The target is the ascorbate-specific PTS system EIIA component from Leifsonia.

Target sequence: MLPPLPERAIRLGATATDWRGAVRICGAALRDSGATTDVYTERMIGVIEEFGAYVVIAPGFALAHARPGSDVKTDGLAVVTLAEPVRFGHPHNDPVSVIIGLAVTTTDEHVGAVATLANVFNDGAVIPALAAASDDETVRELLGYTP

Starting minibinder sequence: EEEEEEEEILEEMAEALRAVIALLPSSSVKNGQLFYYLMAVAPYFPGGAVEKEMDKIIEDFKNGKFDVEELREFLEELLEEVEEELEEVRRRRR

Co-folded model of the target and the binder:
Amino acid sequence: MLPPLPERAIRLGATATDWRGAVRICGAALRDSGATTDVYTERMIGVIEEFGAYVVIAPGFALAHARPGSDVKTDGLAVVTLAEPVRFGHPHNDPVSVIIGLAVTTTDEHVGAVATLANVFNDGAVIPALAAASDDETVRELLGYTP
Amino acid sequence: EEEEEEEEILEEMAEALRAVIALLPSSSVKNGQLFYYLMAVAPYFPGGAVEKEMDKIIEDFKNGKFDVEELREFLEELLEEVEEELEEVRRRRR
């Protein structure tokens, strides 16, 4: 299932000028929640630099993640919504309004978390609803967390 | 040192591929859902090799021709290549 999503890891209506800034907000949310160090943020950027805009895996949505490493202290998820969408360079799925950061301590948990996201986002209304969310509880409900 | 690091990287790549292959649904699902499984292994493959395969899979997705068996075959072939390289590295270290 998805890793924990604490309140400190939800950033609604954030402002970024480019995709690196947006990913750094996501990485800061993971770090501030206790899940990662700043090194993980730079590793997530590195993955995006390598894969380019393909990390924008659905319209408006980018997944920021890297493989498990020593810079992941505990499992965590972060959700960032952007006040103004940001371009990552994807020919069809730009611009991005929702970024999810994923940090897990094992490969099995990493793969399992991404598979869970696939199921959640199988409902095409979820990403637009996340982008429009005005409170943390709505975000958690949309992603399937229970109160 | 260099060979030990290479072996660890290859072992991680194989572990990720095995994990995704094990989680693949047994029947057809929506194309967008299948794409997430590919992205689950992407961070384990630095150097851009997956990018070219990604382009091909995205094109098949647009054409409605991407299915679970095509993804399974792609991942299994990639796992086979990784396992061959891992065996080679292990042989050199013995």

All structures and changes in binding described here are computed predictions, and none has been checked by measurement.

## Mutant 1

What happens when the starting binder takes the edits E12->Q in helix 1 and I58->Y in helix 3?

Result: The pair is predicted to improve binding. I58 touches only the target's Y54, whereas the larger tyrosine also reaches H90 and H92. Q12 replaces a salt bridge to target R67 with a hydrogen bond. The wider aromatic contact is a plausible source of the gain, though neither edit is tested alone. Both are carried forward.

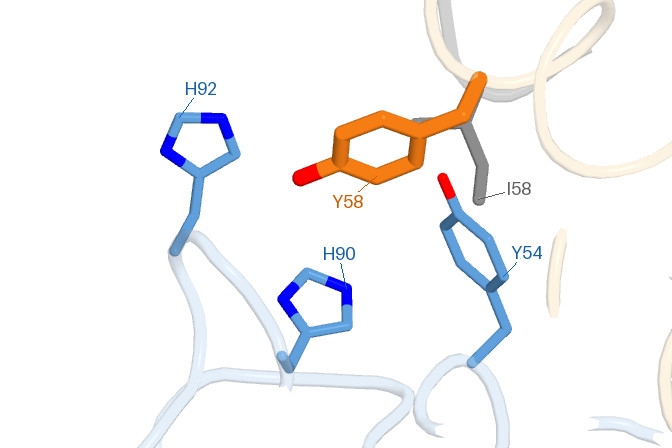
I58->Y beside target Y54, H90 and H92, with the old side chain in gray, the new one in orange and target residues in blue. Dashes in these pictures mark polar contacts in a single prediction; the text counts only contacts that most of the models share.

## Mutant 2

How does the best design so far respond to Q33->F and Y44->P, both in helix 2?

Result: These edits are predicted to be strongly deleterious and are dropped. Beforehand, Q33 hydrogen bonds to the backbone of target A118, while Y44 lies against target R67 and P68 and hydrogen bonds to T107 and H110. The mutant cannot be placed reliably, so its contacts are unknown. Proline removes the ring and may also distort the helix.

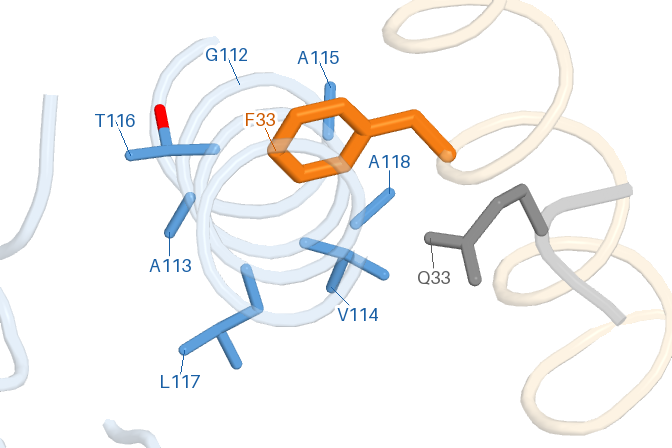
Q33->F near target residues G112 to A118, with the mutant laid onto the earlier design's pose.

## Mutant 3

What about L23->P in helix 1 together with Y58->V?

Result: The mutant is expected to reduce affinity sharply. Proline gives up the leucine's contact with target V111, and valine keeps target Y54 but falls short of H90 and H92. Either loss could matter, as could proline's poor fit in a helix. Mutant 1 remains the best design so far.

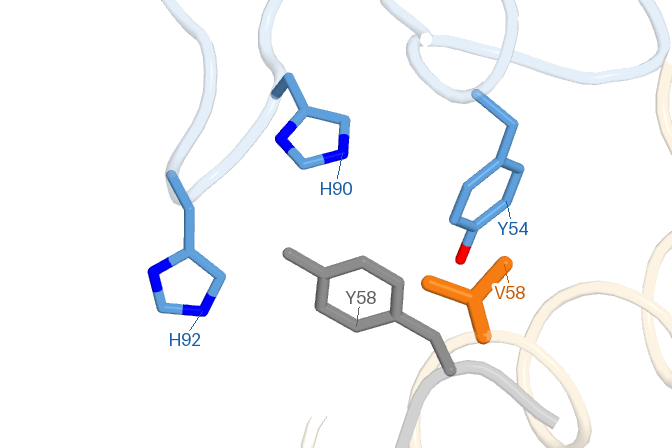
Y58->V beside target Y54, H90 and H92.

## Mutant 4

Suppose helix 2 takes M39->N and Y44->F. Which way does the prediction go?

Result: The combination is predicted to be beneficial. N39 loses methionine's contact with target V55, but stays against F51 and I57, keeps the backbone hydrogen bond to H65 and adds a hydrogen bond to the backbone of Y54. F44 still rests on target R67, P68, T107 and H110, without tyrosine's hydrogen bonds, which suggests that those bonds are dispensable. Both edits join the best design so far.

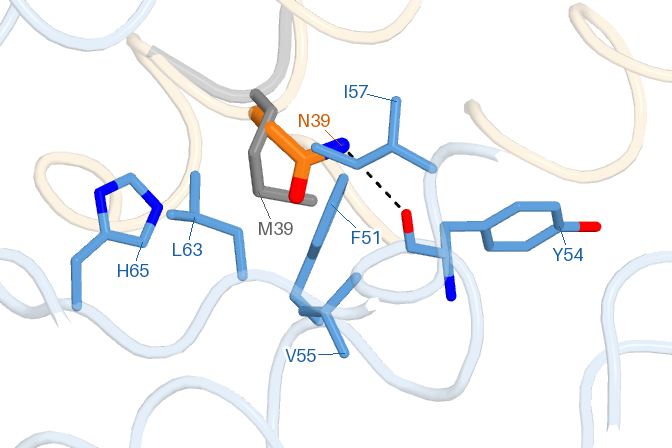
M39->N among target F51, Y54, V55, I57, L63 and H65.

## Mutant 5

What do E15->F in helix 1 and A40->I in helix 2 do?

Result: They are predicted to impair binding severely and are not kept. F15 removes a negative charge near target D108, and I40 touches target V111 as well as V114. However, binder Q12 loses its hydrogen bond to target R67, and binder V20 leaves target V111. The added bulk may shift helix 1 from its seat.

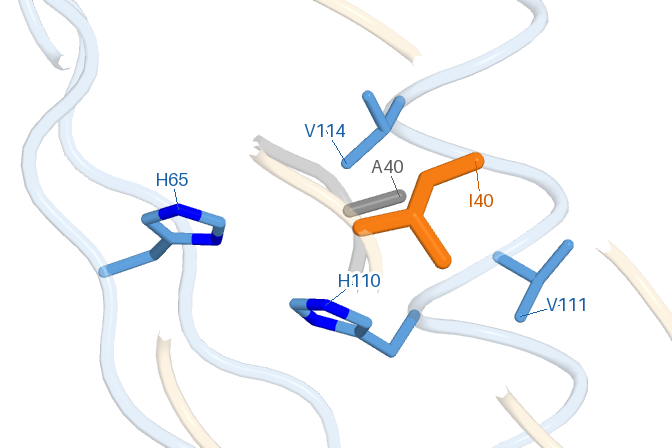
A40->I with target H65, H110, V111 and V114.

## Mutant 6

N39->Q and D55->E each lengthen a side chain by one carbon. Does that matter?

Result: The pair is predicted to be harmful and is set aside. Q39 keeps the asparagine's contacts, reaches target V55 and adds a hydrogen bond to H65. In helix 3, E55 leans on target Y54 where D55 makes a hydrogen bond. Polar groups need precise geometry, so the shorter side chains may simply fit better.

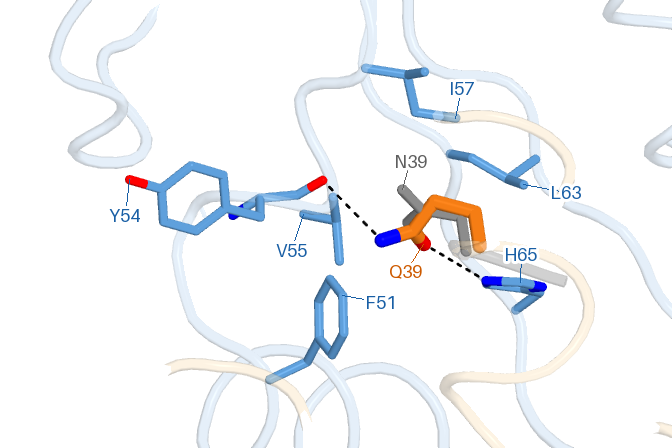
N39->Q among target F51, Y54, V55, I57, L63 and H65.

## Mutant 7

How do Y36->F in helix 2 and M54->F in helix 3 fare?

Result: Together they are expected to reduce affinity, so the design is unchanged. F36 occupies the same hydrophobic patch as the tyrosine, formed by target I57, F61, V114, L117, A118 and F121. F54, like methionine, meets target F51 and Y54. Binder N39 and E51 both lose touch with target F51, perhaps because the new ring crowds that area.

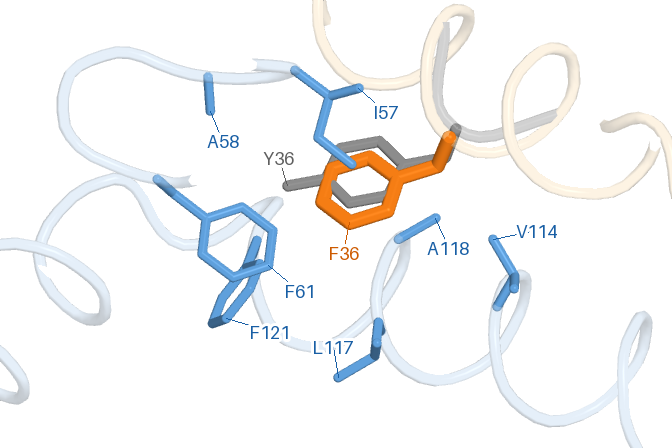
Y36->F against target I57, F61, V114, L117, A118 and F121.

## Mutant 8

And if Y36->F is paired with P43->L?

Result: This pairing is predicted to be deleterious and is discarded. F36 again keeps its patch, and L43 adds target R67 and H110 to proline's contacts with V47, H65 and A66. Yet binder Q12 loses its hydrogen bond to target R67, and binder N39 leaves target F51 and bonds differently to H65. The leucine may gain surface at its neighbours' expense.

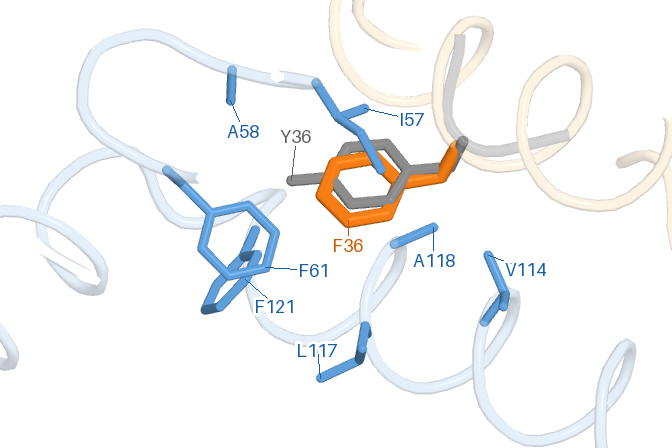
Y36->F surrounded by target I57, A58, F61, V114, L117, A118 and F121.

## Mutant 9

What follows from F35->L in helix 2 and E51->Q in helix 3?

Result: The edits are predicted to be very harmful, and neither is retained. Binder position 35 only grazes target I57 with either side chain. E51 sits against target E50 and F51, which Q51 hardly reaches. Binder N39 also loses target F51, and binder Y58 loses target H92. These modest shifts do not fully explain so large a drop.

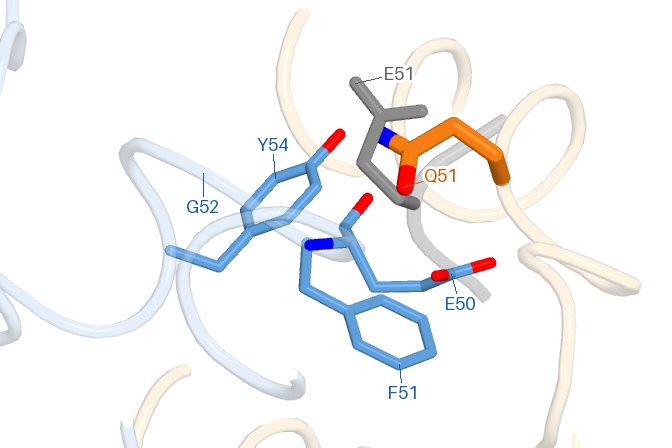
E51->Q near target E50, F51, G52 and Y54.

## Mutant 10

Consider V20->I in helix 1 with N39->F. What should we expect?

Result: The mutant is predicted to impair binding greatly and goes no further. I20 touches target V111 just as valine does. F39 spreads over target F51, Y54, V55, I57, L63 and H65, but the hydrogen bonds to Y54 and H65 disappear. This site seems to value those bonds above extra hydrophobic contact.

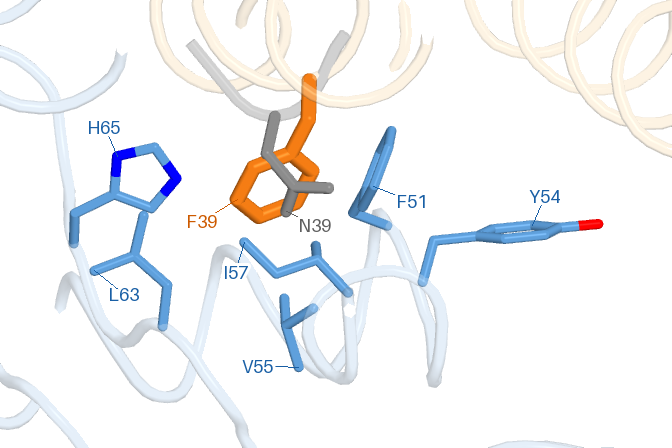
N39->F among target F51, Y54, V55, I57, L63 and H65.

## Mutant 11

What is the effect of two polar edits in helix 2, F35->N and L38->R?

Result: They are expected to reduce affinity drastically and are rejected. F35 and L38 only brush target I57 and F51, respectively, and the mutant has no dependable modelled position, so contacts explain little. These hydrophobic residues may instead support the binder's own fold.

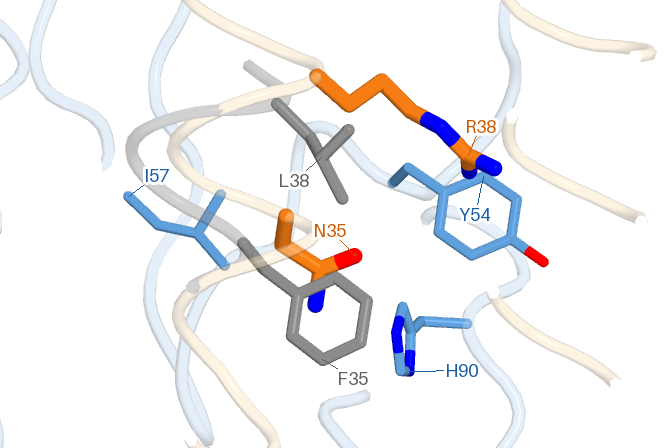
F35->N and L38->R with target Y54, I57 and H90.

## Mutant 12

Where do Y36->E and F44->S take the design?

Result: This pair is predicted to be highly deleterious and is dropped. Y36 fills the hydrophobic patch around target F61, and F44 covers target R67, P68, T107 and H110. Without those rings, no trustworthy complex emerges. Burying a charge among nonpolar residues is probably costly, and serine offers little surface in place of phenylalanine.

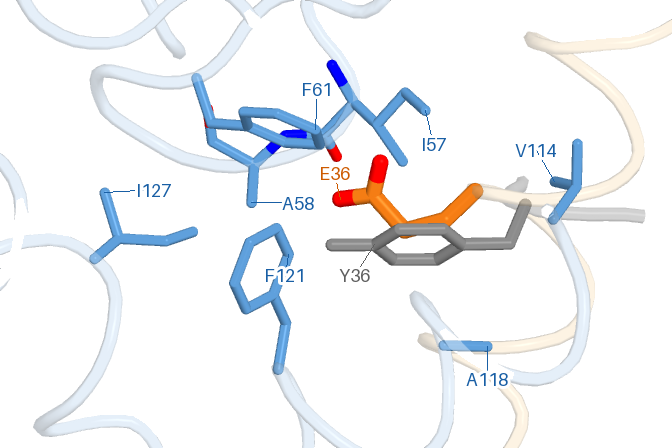
Y36->E near target I57, F61, V114, A118 and F121, with the mutant laid onto the earlier design's pose.

## Mutant 13

What if E15->L is combined with G47->E, in the loop after helix 2?

Result: The combination is predicted to impair binding and is not adopted. L15 stays on target T107 and removes the like charge near D108. G47 makes a backbone hydrogen bond to target E50, whereas E47 scarcely meets that residue. The loop may need glycine's flexibility, or the two glutamates may repel each other.

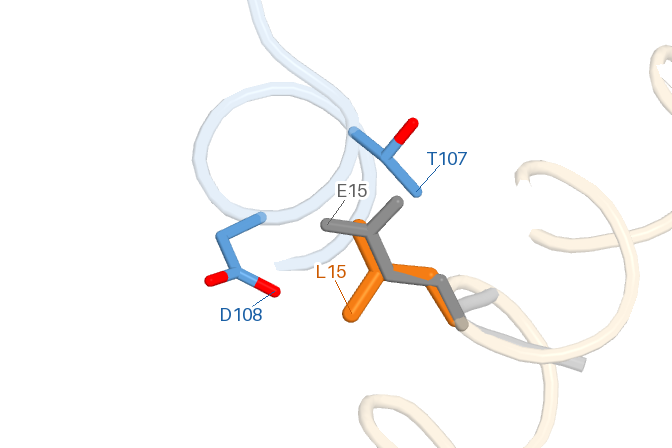
E15->L beside target T107 and D108.

## Mutant 14

How does the binder respond to L38->T in helix 2 and F45->W in the following loop?

Result: The edits are predicted to be neutral. T38, like leucine, only skims target F51. F45 has a marginal contact with target E50, and W45 has no consistent partner, so neither position appears to contribute much directly. Mutant 4 is still the best design so far.

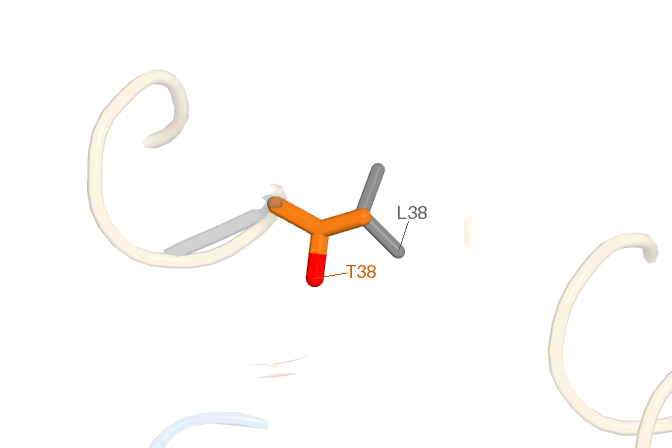
L38->T, with no target residue close enough to be drawn.

## Mutant 15

What comes of A42->R and F44->A, near the end of helix 2?

Result: The mutant is predicted to be severely harmful and is discarded. A42 sits against target F51, where arginine may not have room, and alanine is unlikely to span target R67, P68, T107 and H110 as F44 does. Both explanations are tentative, because the mutant's placement is uncertain.

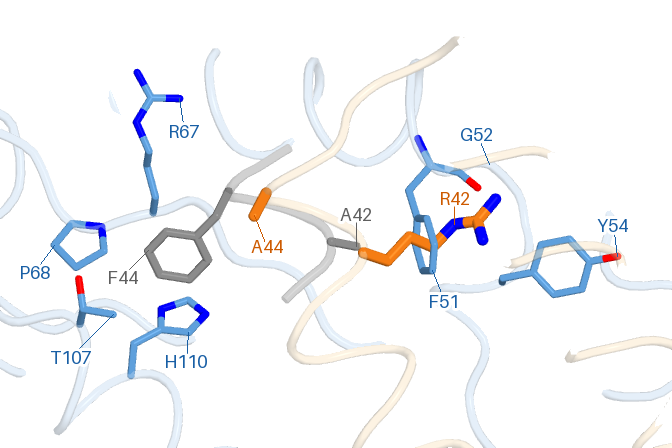
F44->A and A42->R near target F51, Y54, R67, P68, T107 and H110, with the mutant laid onto the earlier design's pose.

## Mutant 16

Does E15->D with M54->F change the picture?

Result: These edits are expected to reduce affinity and are left behind. D15 keeps target T107 while its charge no longer lies close to D108, and F54 keeps target F51 and Y54. As in mutant 7, which shares M54->F, binder N39 loses target F51. The repetition casts suspicion on the ring without isolating it.

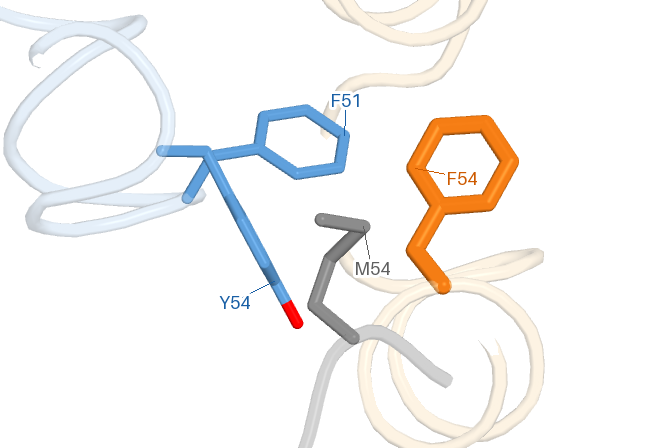
M54->F beside target F51 and Y54.

## Mutant 17

What do two aromatic edits, N39->W and D55->Y, bring?

Result: They are predicted to be strongly deleterious, and neither is kept. W39 lies against target F51, Y54, V55 and I57, and Y55 also touches target Y54. The hydrogen bonds that N39 and D55 make to that tyrosine are gone, as is its contact with binder M54. Bulk again seems a poor substitute for well-placed polar groups.

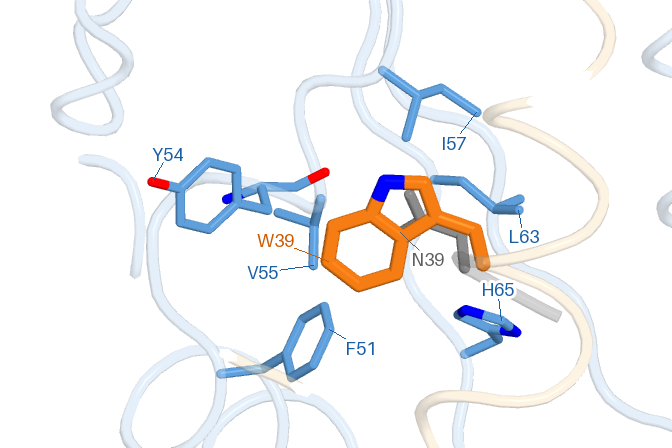
N39->W among target F51, Y54, V55, I57, L63 and H65.

## Mutant 18

What happens when Q33->M accompanies Y36->F?

Result: The pair is expected to enhance affinity, and both edits are kept. M33 gives up glutamine's hydrogen bond to the backbone of target A118, but touches F121 as well as N122. F36 holds the same patch as before, and binder V29 now settles against target A118, N119 and N122. Since Y36->F appears in two poorer mutants, M33 is a tempting explanation, but the partner edits differ and credit stays with the pair.

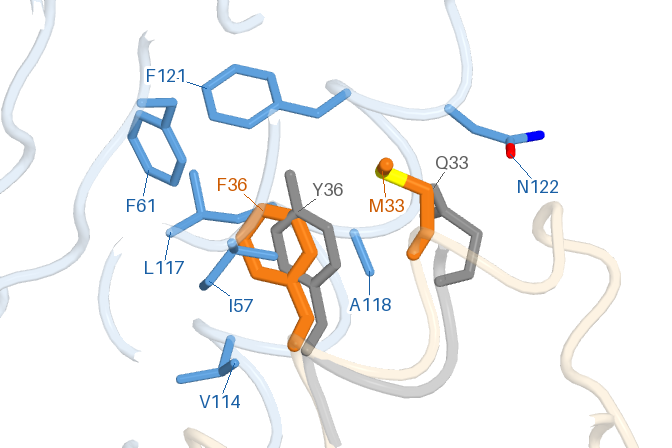
Y36->F and Q33->M with target I57, F61, V114, L117, A118, F121 and N122.

## What the target wants

Mutant 18 is the best design overall. It carries E12->Q, Q33->M, Y36->F, M39->N, Y44->F and I58->Y, which together are predicted to improve binding greatly over the start, with a confidently modelled interface.

Final sequence: EEEEEEEEILEQMAEALRAVIALLPSSSVKNGMLFFYLNAVAPFFPGGAVEKEMDKIYEDFKNGKFDVEELREFLEELLEEVEEELEEVRRRRR

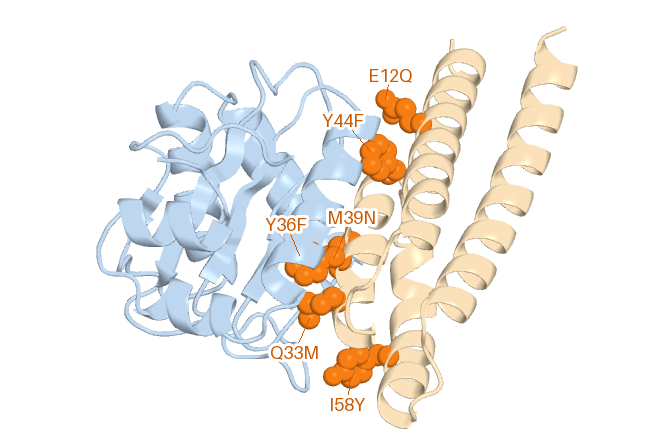
The final complex, with the target in pale blue, the binder in pale orange and side chains that differ from the start as orange spheres.

The predictions favor an interface carried by binder helix 2, with aromatic rings at position 36, in the target's hydrophobic patch around F61, and at 44, against target R67, P68, T107 and H110. Neither ring appears to need a hydroxyl. Between them, the preferred residue at 39 is a compact asparagine that hydrogen bonds to the backbone of target Y54. Binder A40, A42 and P43 stay small, and M33 extends the nonpolar contact at target F121.

On the flanks, the favored binder has Q12 bonding to target R67, G47 bonding to target E50, and E51 and M54 against target F51. Its D55 bonds to target Y54, and its Y58 reaches target H90 and H92.

Because the edits come in pairs, these preferences are inferences. The predictions argue against removing the aromatic anchors, enlarging the residues at 39, 40, 42 or 43, adding prolines to the helices, or making both 35 and 38 polar. Above all, they favor keeping the hydrogen bonds around target Y54 and H65 over filling that space with larger side chains.